Client: My target is an archaeal SAM-dependent methyltransferase, and I have an 86-residue minibinder for it.

Target sequence: MSGDDPTRIRSLAVTAEDLLAALEANARRDAGAVLRVTPPFSGRMRARLHLAGAEGGYDATPRPLHVAPERFLTEDAPAFPSVDETEDDLRSAPDETYTPERHRERHEQRVDAWRSAVREHVREETTVETPAGEVAVTVSLLG

Starting binder: QHPKVRKLVEKESKKVSPESQFVLALFMRLLDNAEEQEEIESAVKFLRKFIENDVKDPEEKRQLKKFFKEAEKILEEERKEAKKRQ

In silico complex, binder last:
């Protein structure tokens, strides 16, 4: 069955919006967000935002692939901003007084900057794990 | 595609904190990507847990609970309409 074989995949397309949402959801909430590739498999596939564990049919074959969003990033991609680091920086700044409102505002500014920076650190190629072995794929970032 | 829920989410997002705005956007992305009813129900459960456990401002929690009840109603109507076509 040609559509059952995930080793046929040559490229994965993912929207920037889905990739960023998955990364952010995992960082903020430990949500189990993944990029899912739904059979039938072919050379060009879309990976879409999904919460792992939301699947209704474990016994369906072939199973969708779940790709951790980090697999799409280069090793030097910026980490999601730390809430605690933002607080430490505010409390250490000689010209600023810490307030919870300033903390939230500064943290969201850092998150916005992170969203922009991550777009520059998407890999052109990656590997994904499948039940049939690792598959090398090219990555197309949409949007 | 869920156009009624999207309109409701867009309206509610103007009234809530940035954290809640993110969760509402995530909710819409999950609904748009859902292929089975179970995925829709999982997204709804995720949103319910967020509102109950993570929204601390009492006024915002009240607003989100009202929104959530409306969203559930719309999704249930869509489920019933989909069943009629089967």
């Amino acid at each position: 069955m040609s559509g059952d074989d995930p080793t046929r995949i040559r490229s994965l397309a993912v929207t920037a919006e889905d990739l960023l949402a998955a990364l952010e959801a995992n960082a903020r909430r430990d949500a189990g967000a993944v990029l899912r590739v739904t059979p039938p498999f072919s050379g060009r596939m879309r990976a879409r935002l999904h919460l792992a564990g939301a699947e209704g049919g474990y016994d369906a074959t072939p199973r969708p692939l779940h790709v951790a969003p980090e697999r799409f990033l280069t090793e030097d991609a910026p980490a999601f901003p730390s809430v605690d680091e933002t607080e430490d920086d505010l409390r250490s700044a000689p010209d600023e007084t810490y307030t919870p409102e300033r903390h939230r505002e500064r943290h969201e500014q850092r998150v916005d900057a992170w969203r922009s920076a991550v777009r520059e650190h998407v890999r052109e190629e990656t590997t994904v794990e499948t039940p049939a072995g690792e598959v090398a794929v090219t990555v197309s970032l949409l949007g | 595609q869920h156009p009624k829920v999207r309109k409701l989410v867009e309206k509610e997002s103007k009234k809530v904190s940035p954290e809640s705005q993110f969760v509402l956007a995530l909710f819409m992305r999950l609904l748009d990507n859902a292929e089975e009813q179970e995925e829709i129900e999982s997204a709804v459960k995720f949103l319910r847990k967020f509102i109950e456990n993570d929204v601390k401002d009492p006024e915002e929690k009240r607003q989100l609970k009202k929104f959530f009840k409306e969203a559930e109603k719309i999704l249930e109507e869509e489920r019933k309409e989909a069943k009629k076509r089967q």

Where does it sit?

Consultant: Its second and third helices cover a target helix bearing Glu17, Asp18, Arg28 and Arg29, and neighbouring strands bearing Arg36, Arg48, Leu49, His50 and Leu51. The site mixes charges with exposed hydrocarbon. All structures and verdicts on binding here are computed, not measured. Each variant is compared with the parent, the best binder so far.

Client: Should I expect p.Arg29Pro with p.Phe46Ile to leave binding intact, or change it?

Consultant: Leave it intact, by prediction. Binder Pro29 loses arginine's salt bridges to target Glu17 and Asp18 but still rests against Glu17 and Leu49. Binder Ile46 keeps the nonpolar contact with target Leu51 and adds Ala54. The two effects could offset each other, and the parent stays.

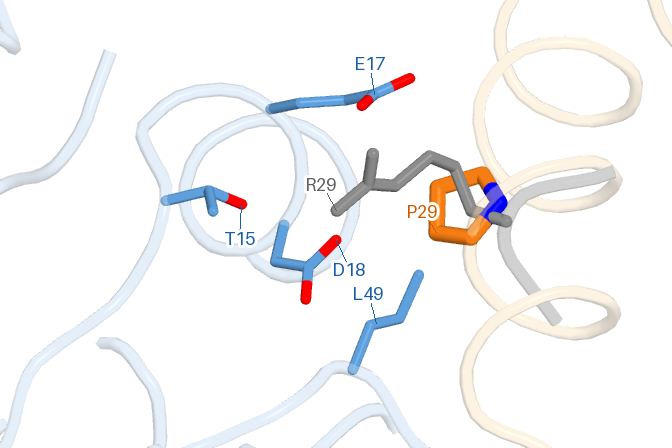
The p.Arg29Pro substitution, old side chain gray and new orange, with target Thr15, Glu17, Asp18 and Leu49 in blue. Each close-up shows one of several predicted models, with close polar atoms joined by dashes; the description keeps to bonds found in a majority of the models.

Client: If p.Asn33Met and p.Phe46Lys were made, would you call the result a stronger or weaker binder?

Consultant: Much weaker in the prediction. In the parent, Asn33 touches target Arg48 and hydrogen-bonds to the Leu49 backbone, while binder Phe46 covers target Leu51. The variant cannot be placed reliably, so I can neither describe new contacts nor divide the blame.

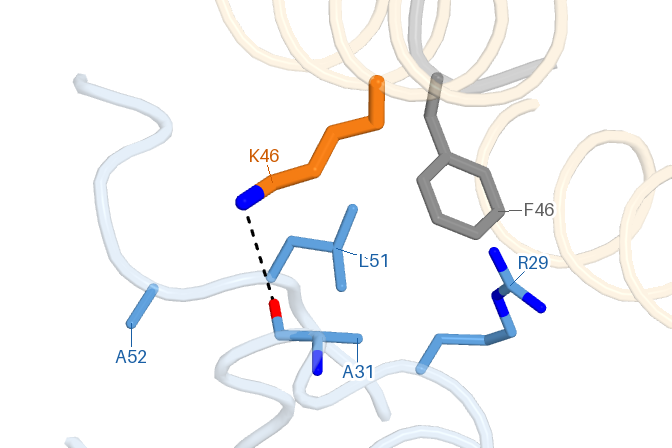
The p.Phe46Lys substitution near target Arg29, Ala31, Leu51 and Ala52.

Client: Assess whether p.Arg29Leu with p.Asn33Ser damages binding.

Consultant: It doesn't; predicted binding improves, and this becomes the parent. Binder Leu29 keeps target Leu49 but gives up the salt bridges to Glu17 and Asp18. Binder Ser33 loses the backbone hydrogen bond and only grazes the strands, while binder Phe22 gains target Ala21. These are mostly losses, so the contacts don't readily explain the gain.

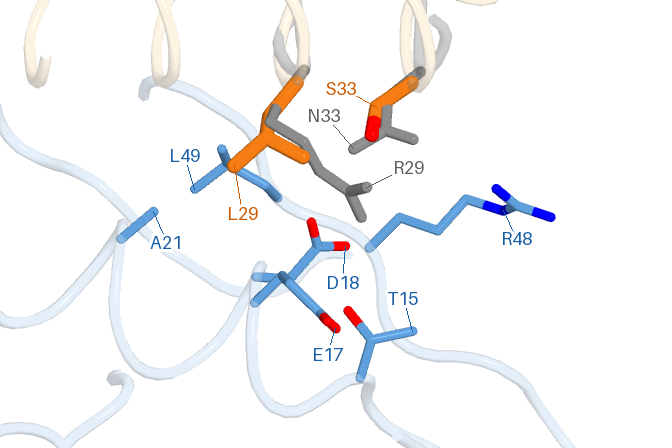
The p.Arg29Leu and p.Asn33Ser substitutions with target Glu17, Asp18, Ala21, Arg48 and Leu49.

Client: Is p.Phe50His something I'd regret ordering, binding-wise?

Consultant: Not really; modelled binding is about the same. In the binder's third helix, Phe50 lies against target Arg29, and histidine hydrogen-bonds to it instead. One interaction seems to replace the other, and the parent keeps phenylalanine.

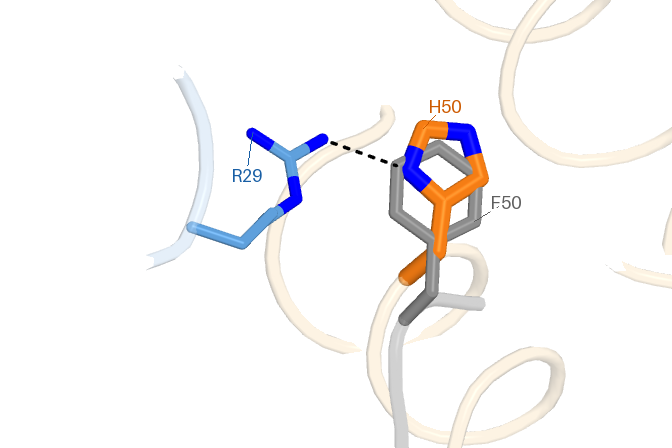
The p.Phe50His substitution beside target Arg29.

Client: Tell me what p.Glu41Asp does to affinity for the target.

Consultant: Raises it, as computed, so Asp41 joins the parent. Neither acid makes a lasting target contact from this third-helix position. Elsewhere, binder Glu39 settles against target His50 and binder Phe22 leaves target Ala21. Any benefit is presumably indirect.

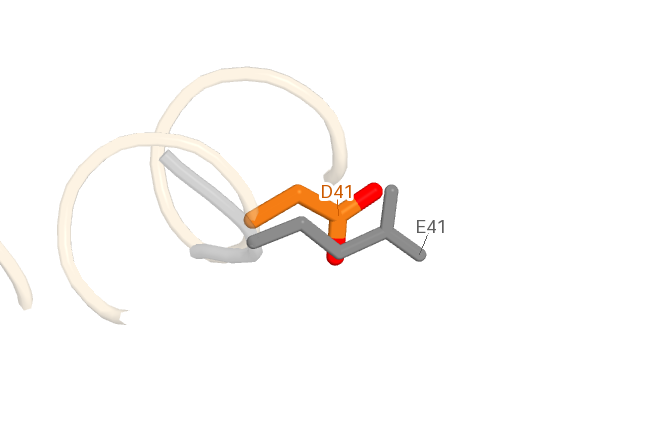
The p.Glu41Asp substitution, with no target residue near enough to draw.

Client: Should I expect p.Phe22Lys to preserve binding, or change it?

Consultant: Change it, much for the worse, the prediction says. The binder's second-helix ring lies across target Glu24, Ala25 and Arg28. Lysine instead pairs with target Glu108 and Asp112, the binder shifts, and its Glu19 trades target Arg29 for Arg28. New salt bridges apparently cannot replace the seating that a broad ring provides.

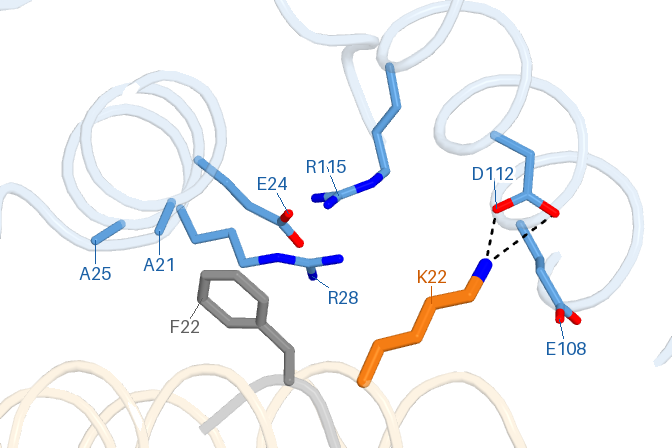
The p.Phe22Lys substitution with target Glu24, Ala25, Arg28, Glu108 and Asp112.

Client: Would p.Glu35Asp plus p.Glu38Asp make a stronger or weaker binder?

Consultant: Weaker, as modelled. Binder loop residue 35 exchanges its hydrogen bond to target Thr38 for a salt bridge with Arg48. Binder residue 38 loses target Gly56, and binder Glu39 loses target His50. Both substitutions preserve charge while shortening the side chain, so reach may matter, though I can't say at which position.

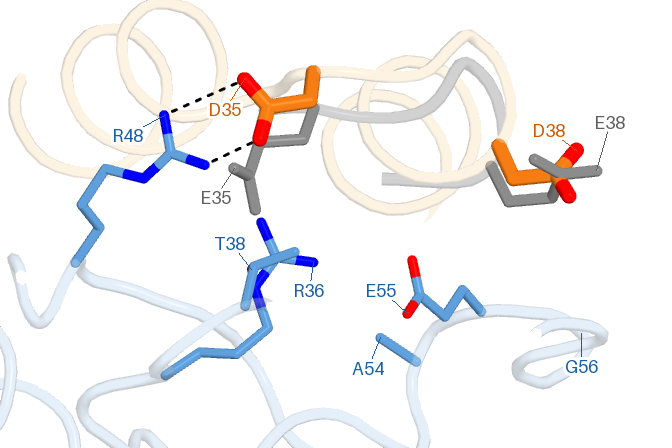
The p.Glu35Asp and p.Glu38Asp substitutions with target Arg36, Thr38, Arg48 and Gly56.

Client: Assess whether p.Leu29Asn damages binding.

Consultant: It does; predicted binding suffers. In this parent, Leu29 rests on target Glu17 and Leu49, which asparagine only brushes. Binder Ser33 gains a hydrogen bond to target Asp18, but a short polar side chain at 29 probably offers too little hydrocarbon for this patch.

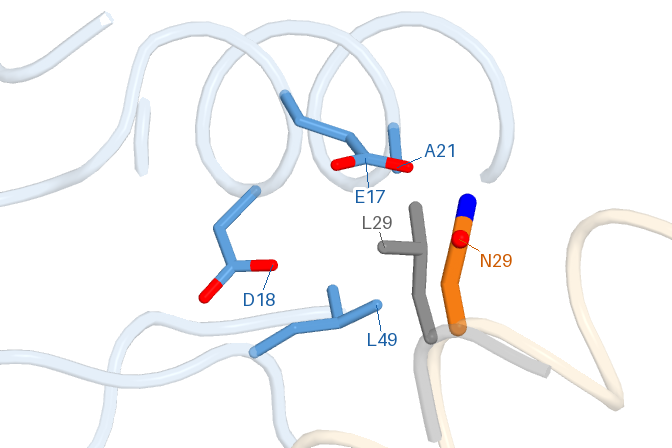
The p.Leu29Asn substitution among target Glu17, Asp18, Ala21 and Leu49.

Client: Would I regret ordering p.Leu30Met with p.Glu39Asp?

Consultant: Probably; computed binding gets far worse. Binder Leu30 spans target Leu49, His50 and Leu51, whereas methionine meets only Leu51. Binder Asp39 keeps the salt bridge to target Arg36 but loses glutamate's hydrogen bond and packing with His50. Both loosen the hold on the same strand, so either could be responsible.

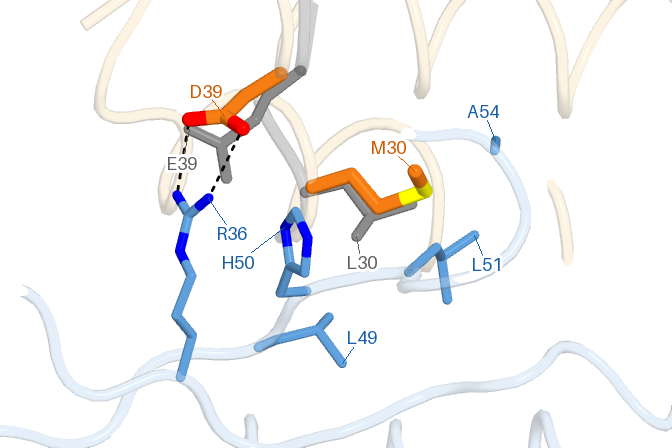
The p.Leu30Met and p.Glu39Asp substitutions with target Arg36, Leu49, His50 and Leu51.

Client: Tell me what p.Leu29Arg with p.Glu36Asp does to affinity.

Consultant: Lowers it, by prediction. Binder Arg29 stays against target Glu17 and gains a salt bridge to Asp18, but leaves Leu49. In the binder's loop, shortening Glu36 removes its salt bridge to target Arg36. This pair alone can't tell us which loss matters.

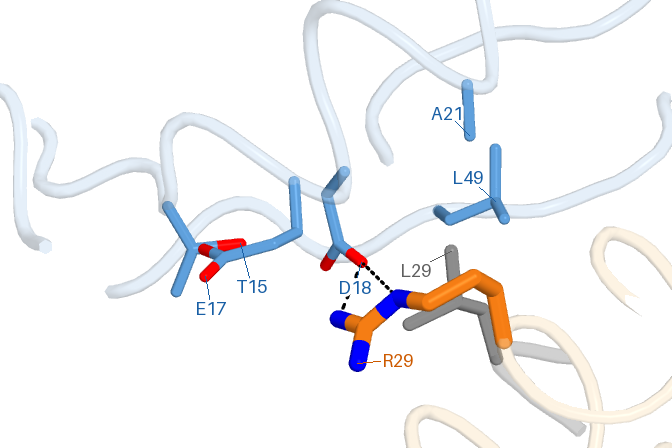
The p.Leu29Arg substitution with target Thr15, Glu17, Asp18, Ala21 and Leu49.

Client: Should I expect p.Glu35His to leave binding intact, or change it?

Consultant: Expect a large change for the worse. Binder Glu35 lies against target Thr38 and hydrogen-bonds to it, while histidine makes those interactions with Arg48 instead. Losing Thr38 may hurt, as may removing a negative charge near target Arg36 and Arg48.

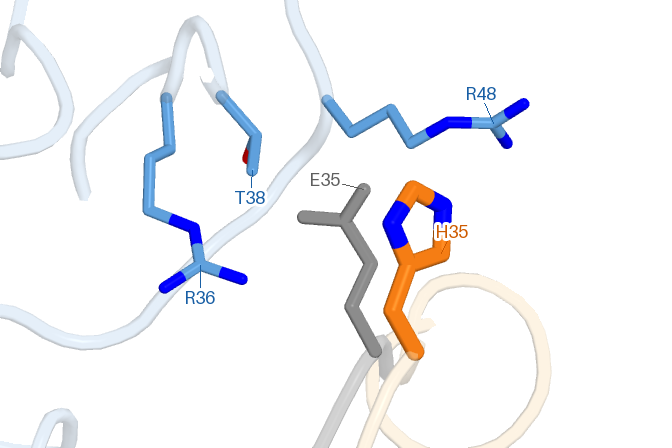
The p.Glu35His substitution beside target Arg36, Thr38 and Arg48.

Client: If p.Phe22Tyr were made, would you call the result stronger or weaker?

Consultant: Stronger in the prediction, and it becomes the parent. Binder Tyr22 keeps the ring against target Glu24 and Arg28, adds Arg29 and hydrogen-bonds to the Ala25 backbone. Binder Glu19 and Glu38 gain salt bridges to target Arg28 and Arg36, respectively, although some contacts go, including binder Leu29's with target Leu49. The hydroxyl plausibly anchors a ring that already fits.

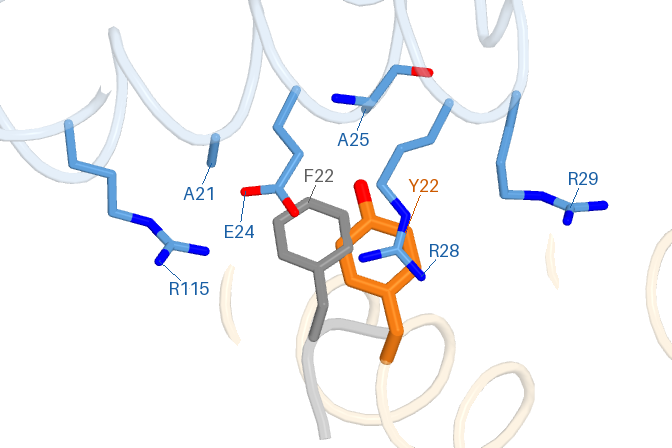
The p.Phe22Tyr substitution with target Glu24, Ala25, Arg28 and Arg29.

Client: Assess whether p.Tyr22Gln damages binding.

Consultant: It does; modelled binding suffers badly. Tyrosine supplies both packing and a hydrogen bond on the target helix, and with glutamine no dependable arrangement emerges. Glutamine can hydrogen-bond too, which suggests the aromatic surface is what it lacks.

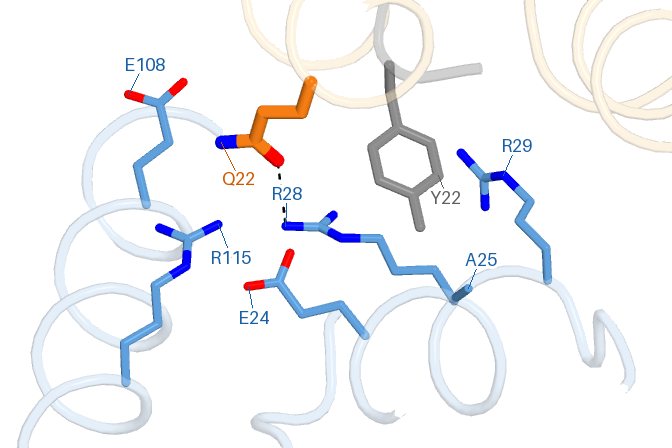
The p.Tyr22Gln substitution near target Glu24, Ala25, Arg28 and Arg29.

Client: Is p.Glu19Leu with p.Ser33Tyr an order I'd regret?

Consultant: Probably; predicted binding falls sharply. The parent's Glu19 pairs with target Arg28 and Arg29, and its Ser33 hydrogen-bonds to target Asp18 and touches Leu49. Leucine cannot form salt bridges, and tyrosine may crowd serine's space. The variant's placement is too uncertain to confirm either explanation.

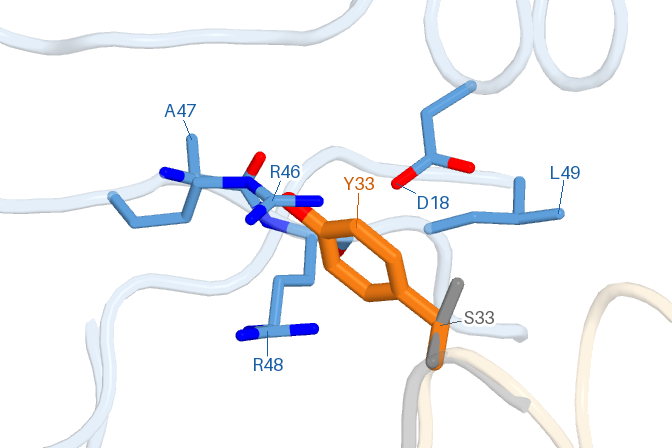
The p.Ser33Tyr substitution, overlaid on the parent's pose, with target Asp18, Arg46, Arg48 and Leu49.

Client: Tell me what p.Glu39Arg with p.Phe46His does to affinity.

Consultant: Lowers it greatly, as computed. Binder Arg39 gains a hydrogen bond to the target's Leu49 backbone, but forfeits the Arg36 salt bridge and brings positive charge close to target Arg48. Binder His46 still meets target Leu51, with a more polar ring. Repulsion and poorer nonpolar packing are both plausible causes.

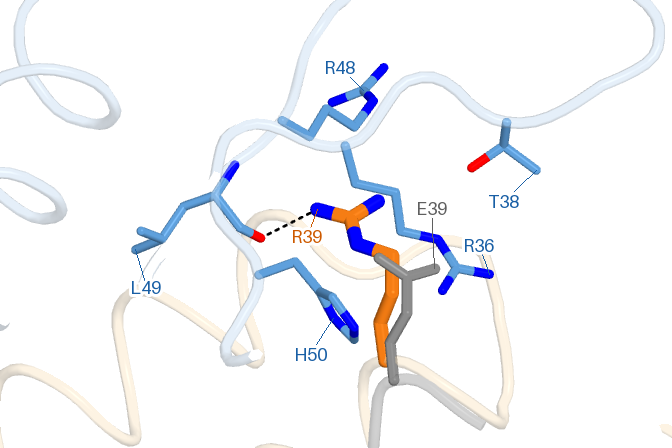
The p.Glu39Arg substitution with target Arg36, Arg48, Leu49 and His50.

Client: Should I expect p.Phe46Arg to preserve binding, or change it?

Consultant: Change it, with a large predicted loss. Arginine touches target Leu51 as phenylalanine does, but binder Glu19 loses its salt bridge to target Arg28, binder Leu30 loses target His50, and binder Glu36 loses target Thr38. I infer that touching Leu51 isn't enough, and that its partner should be nonpolar.

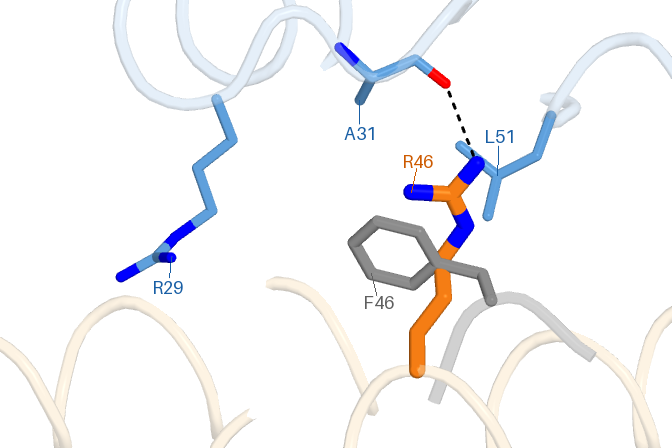
The p.Phe46Arg substitution near target Arg29, Ala31 and Leu51.

Client: Would p.Leu29Arg alone give a stronger or weaker binder?

Consultant: Neither; it is predicted to be comparable, so the parent stays. Both side chains rest on target Glu17, and arginine adds a salt bridge to it without evident benefit. That points toward p.Glu36Asp as the trouble in the earlier pairing, although the parent has changed since.

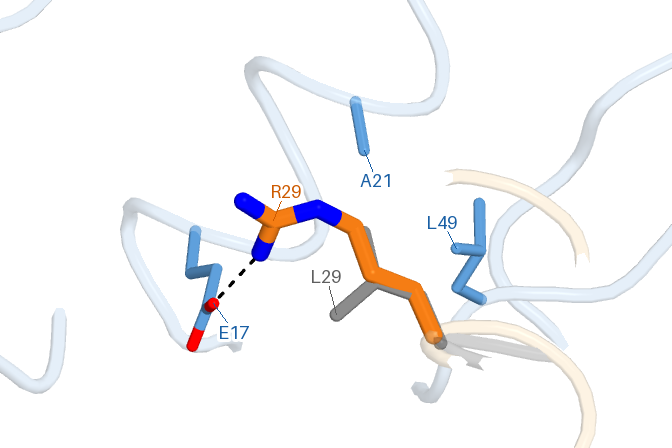
The p.Leu29Arg substitution beside target Glu17, Ala21 and Leu49.

Client: Which design comes out best overall?

Consultant: The one carrying p.Phe22Tyr, p.Arg29Leu, p.Asn33Ser and p.Glu41Asp. Its predicted binding is far better than the starting binder's, and its interface is modelled with confidence.

Final sequence: QHPKVRKLVEKESKKVSPESQYVLALFMLLLDSAEEQEEIDSAVKFLRKFIENDVKDPEEKRQLKKFFKEAEKILEEERKEAKKRQ

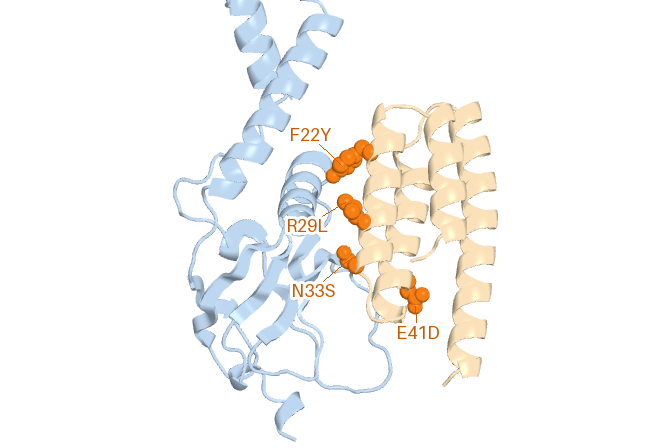
The whole final complex, target pale blue and binder pale orange, with side chains that differ from the start as orange spheres.

Client: What does this target want from a binder?

Consultant: The predictions favor an aromatic ring at binder position 22 against the target helix, preferably tyrosine with its backbone hydrogen bond. They also favor nonpolar cover for the target's Leu49 to Leu51 strand, supplied by binder Leu30 and Phe46. Isoleucine may serve at 46, though that, like the case for Leu30, rests on a paired substitution.

Around this core, they favor glutamates facing the target's arginines: binder Glu19 toward Arg28 and Arg29, and binder Glu35, Glu36, Glu38 and Glu39 toward the Arg36 and Arg48 patch. Of these, only Glu35 is examined alone. Binder position 29 accepts leucine or arginine, and 50 accepts phenylalanine or histidine. Serine suits 33 alongside Leu29, and aspartate is preferred at 41 for unclear reasons, despite ending up near target Glu55.

They argue against losing the ring at binder position 22, putting positive charge at 46, or using asparagine at 29 or histidine at 35. Less certainly, they discourage bulk at 33 and shortening or reversing the interface acids. A new salt bridge is no assurance of better predicted binding here, especially when it costs existing packing.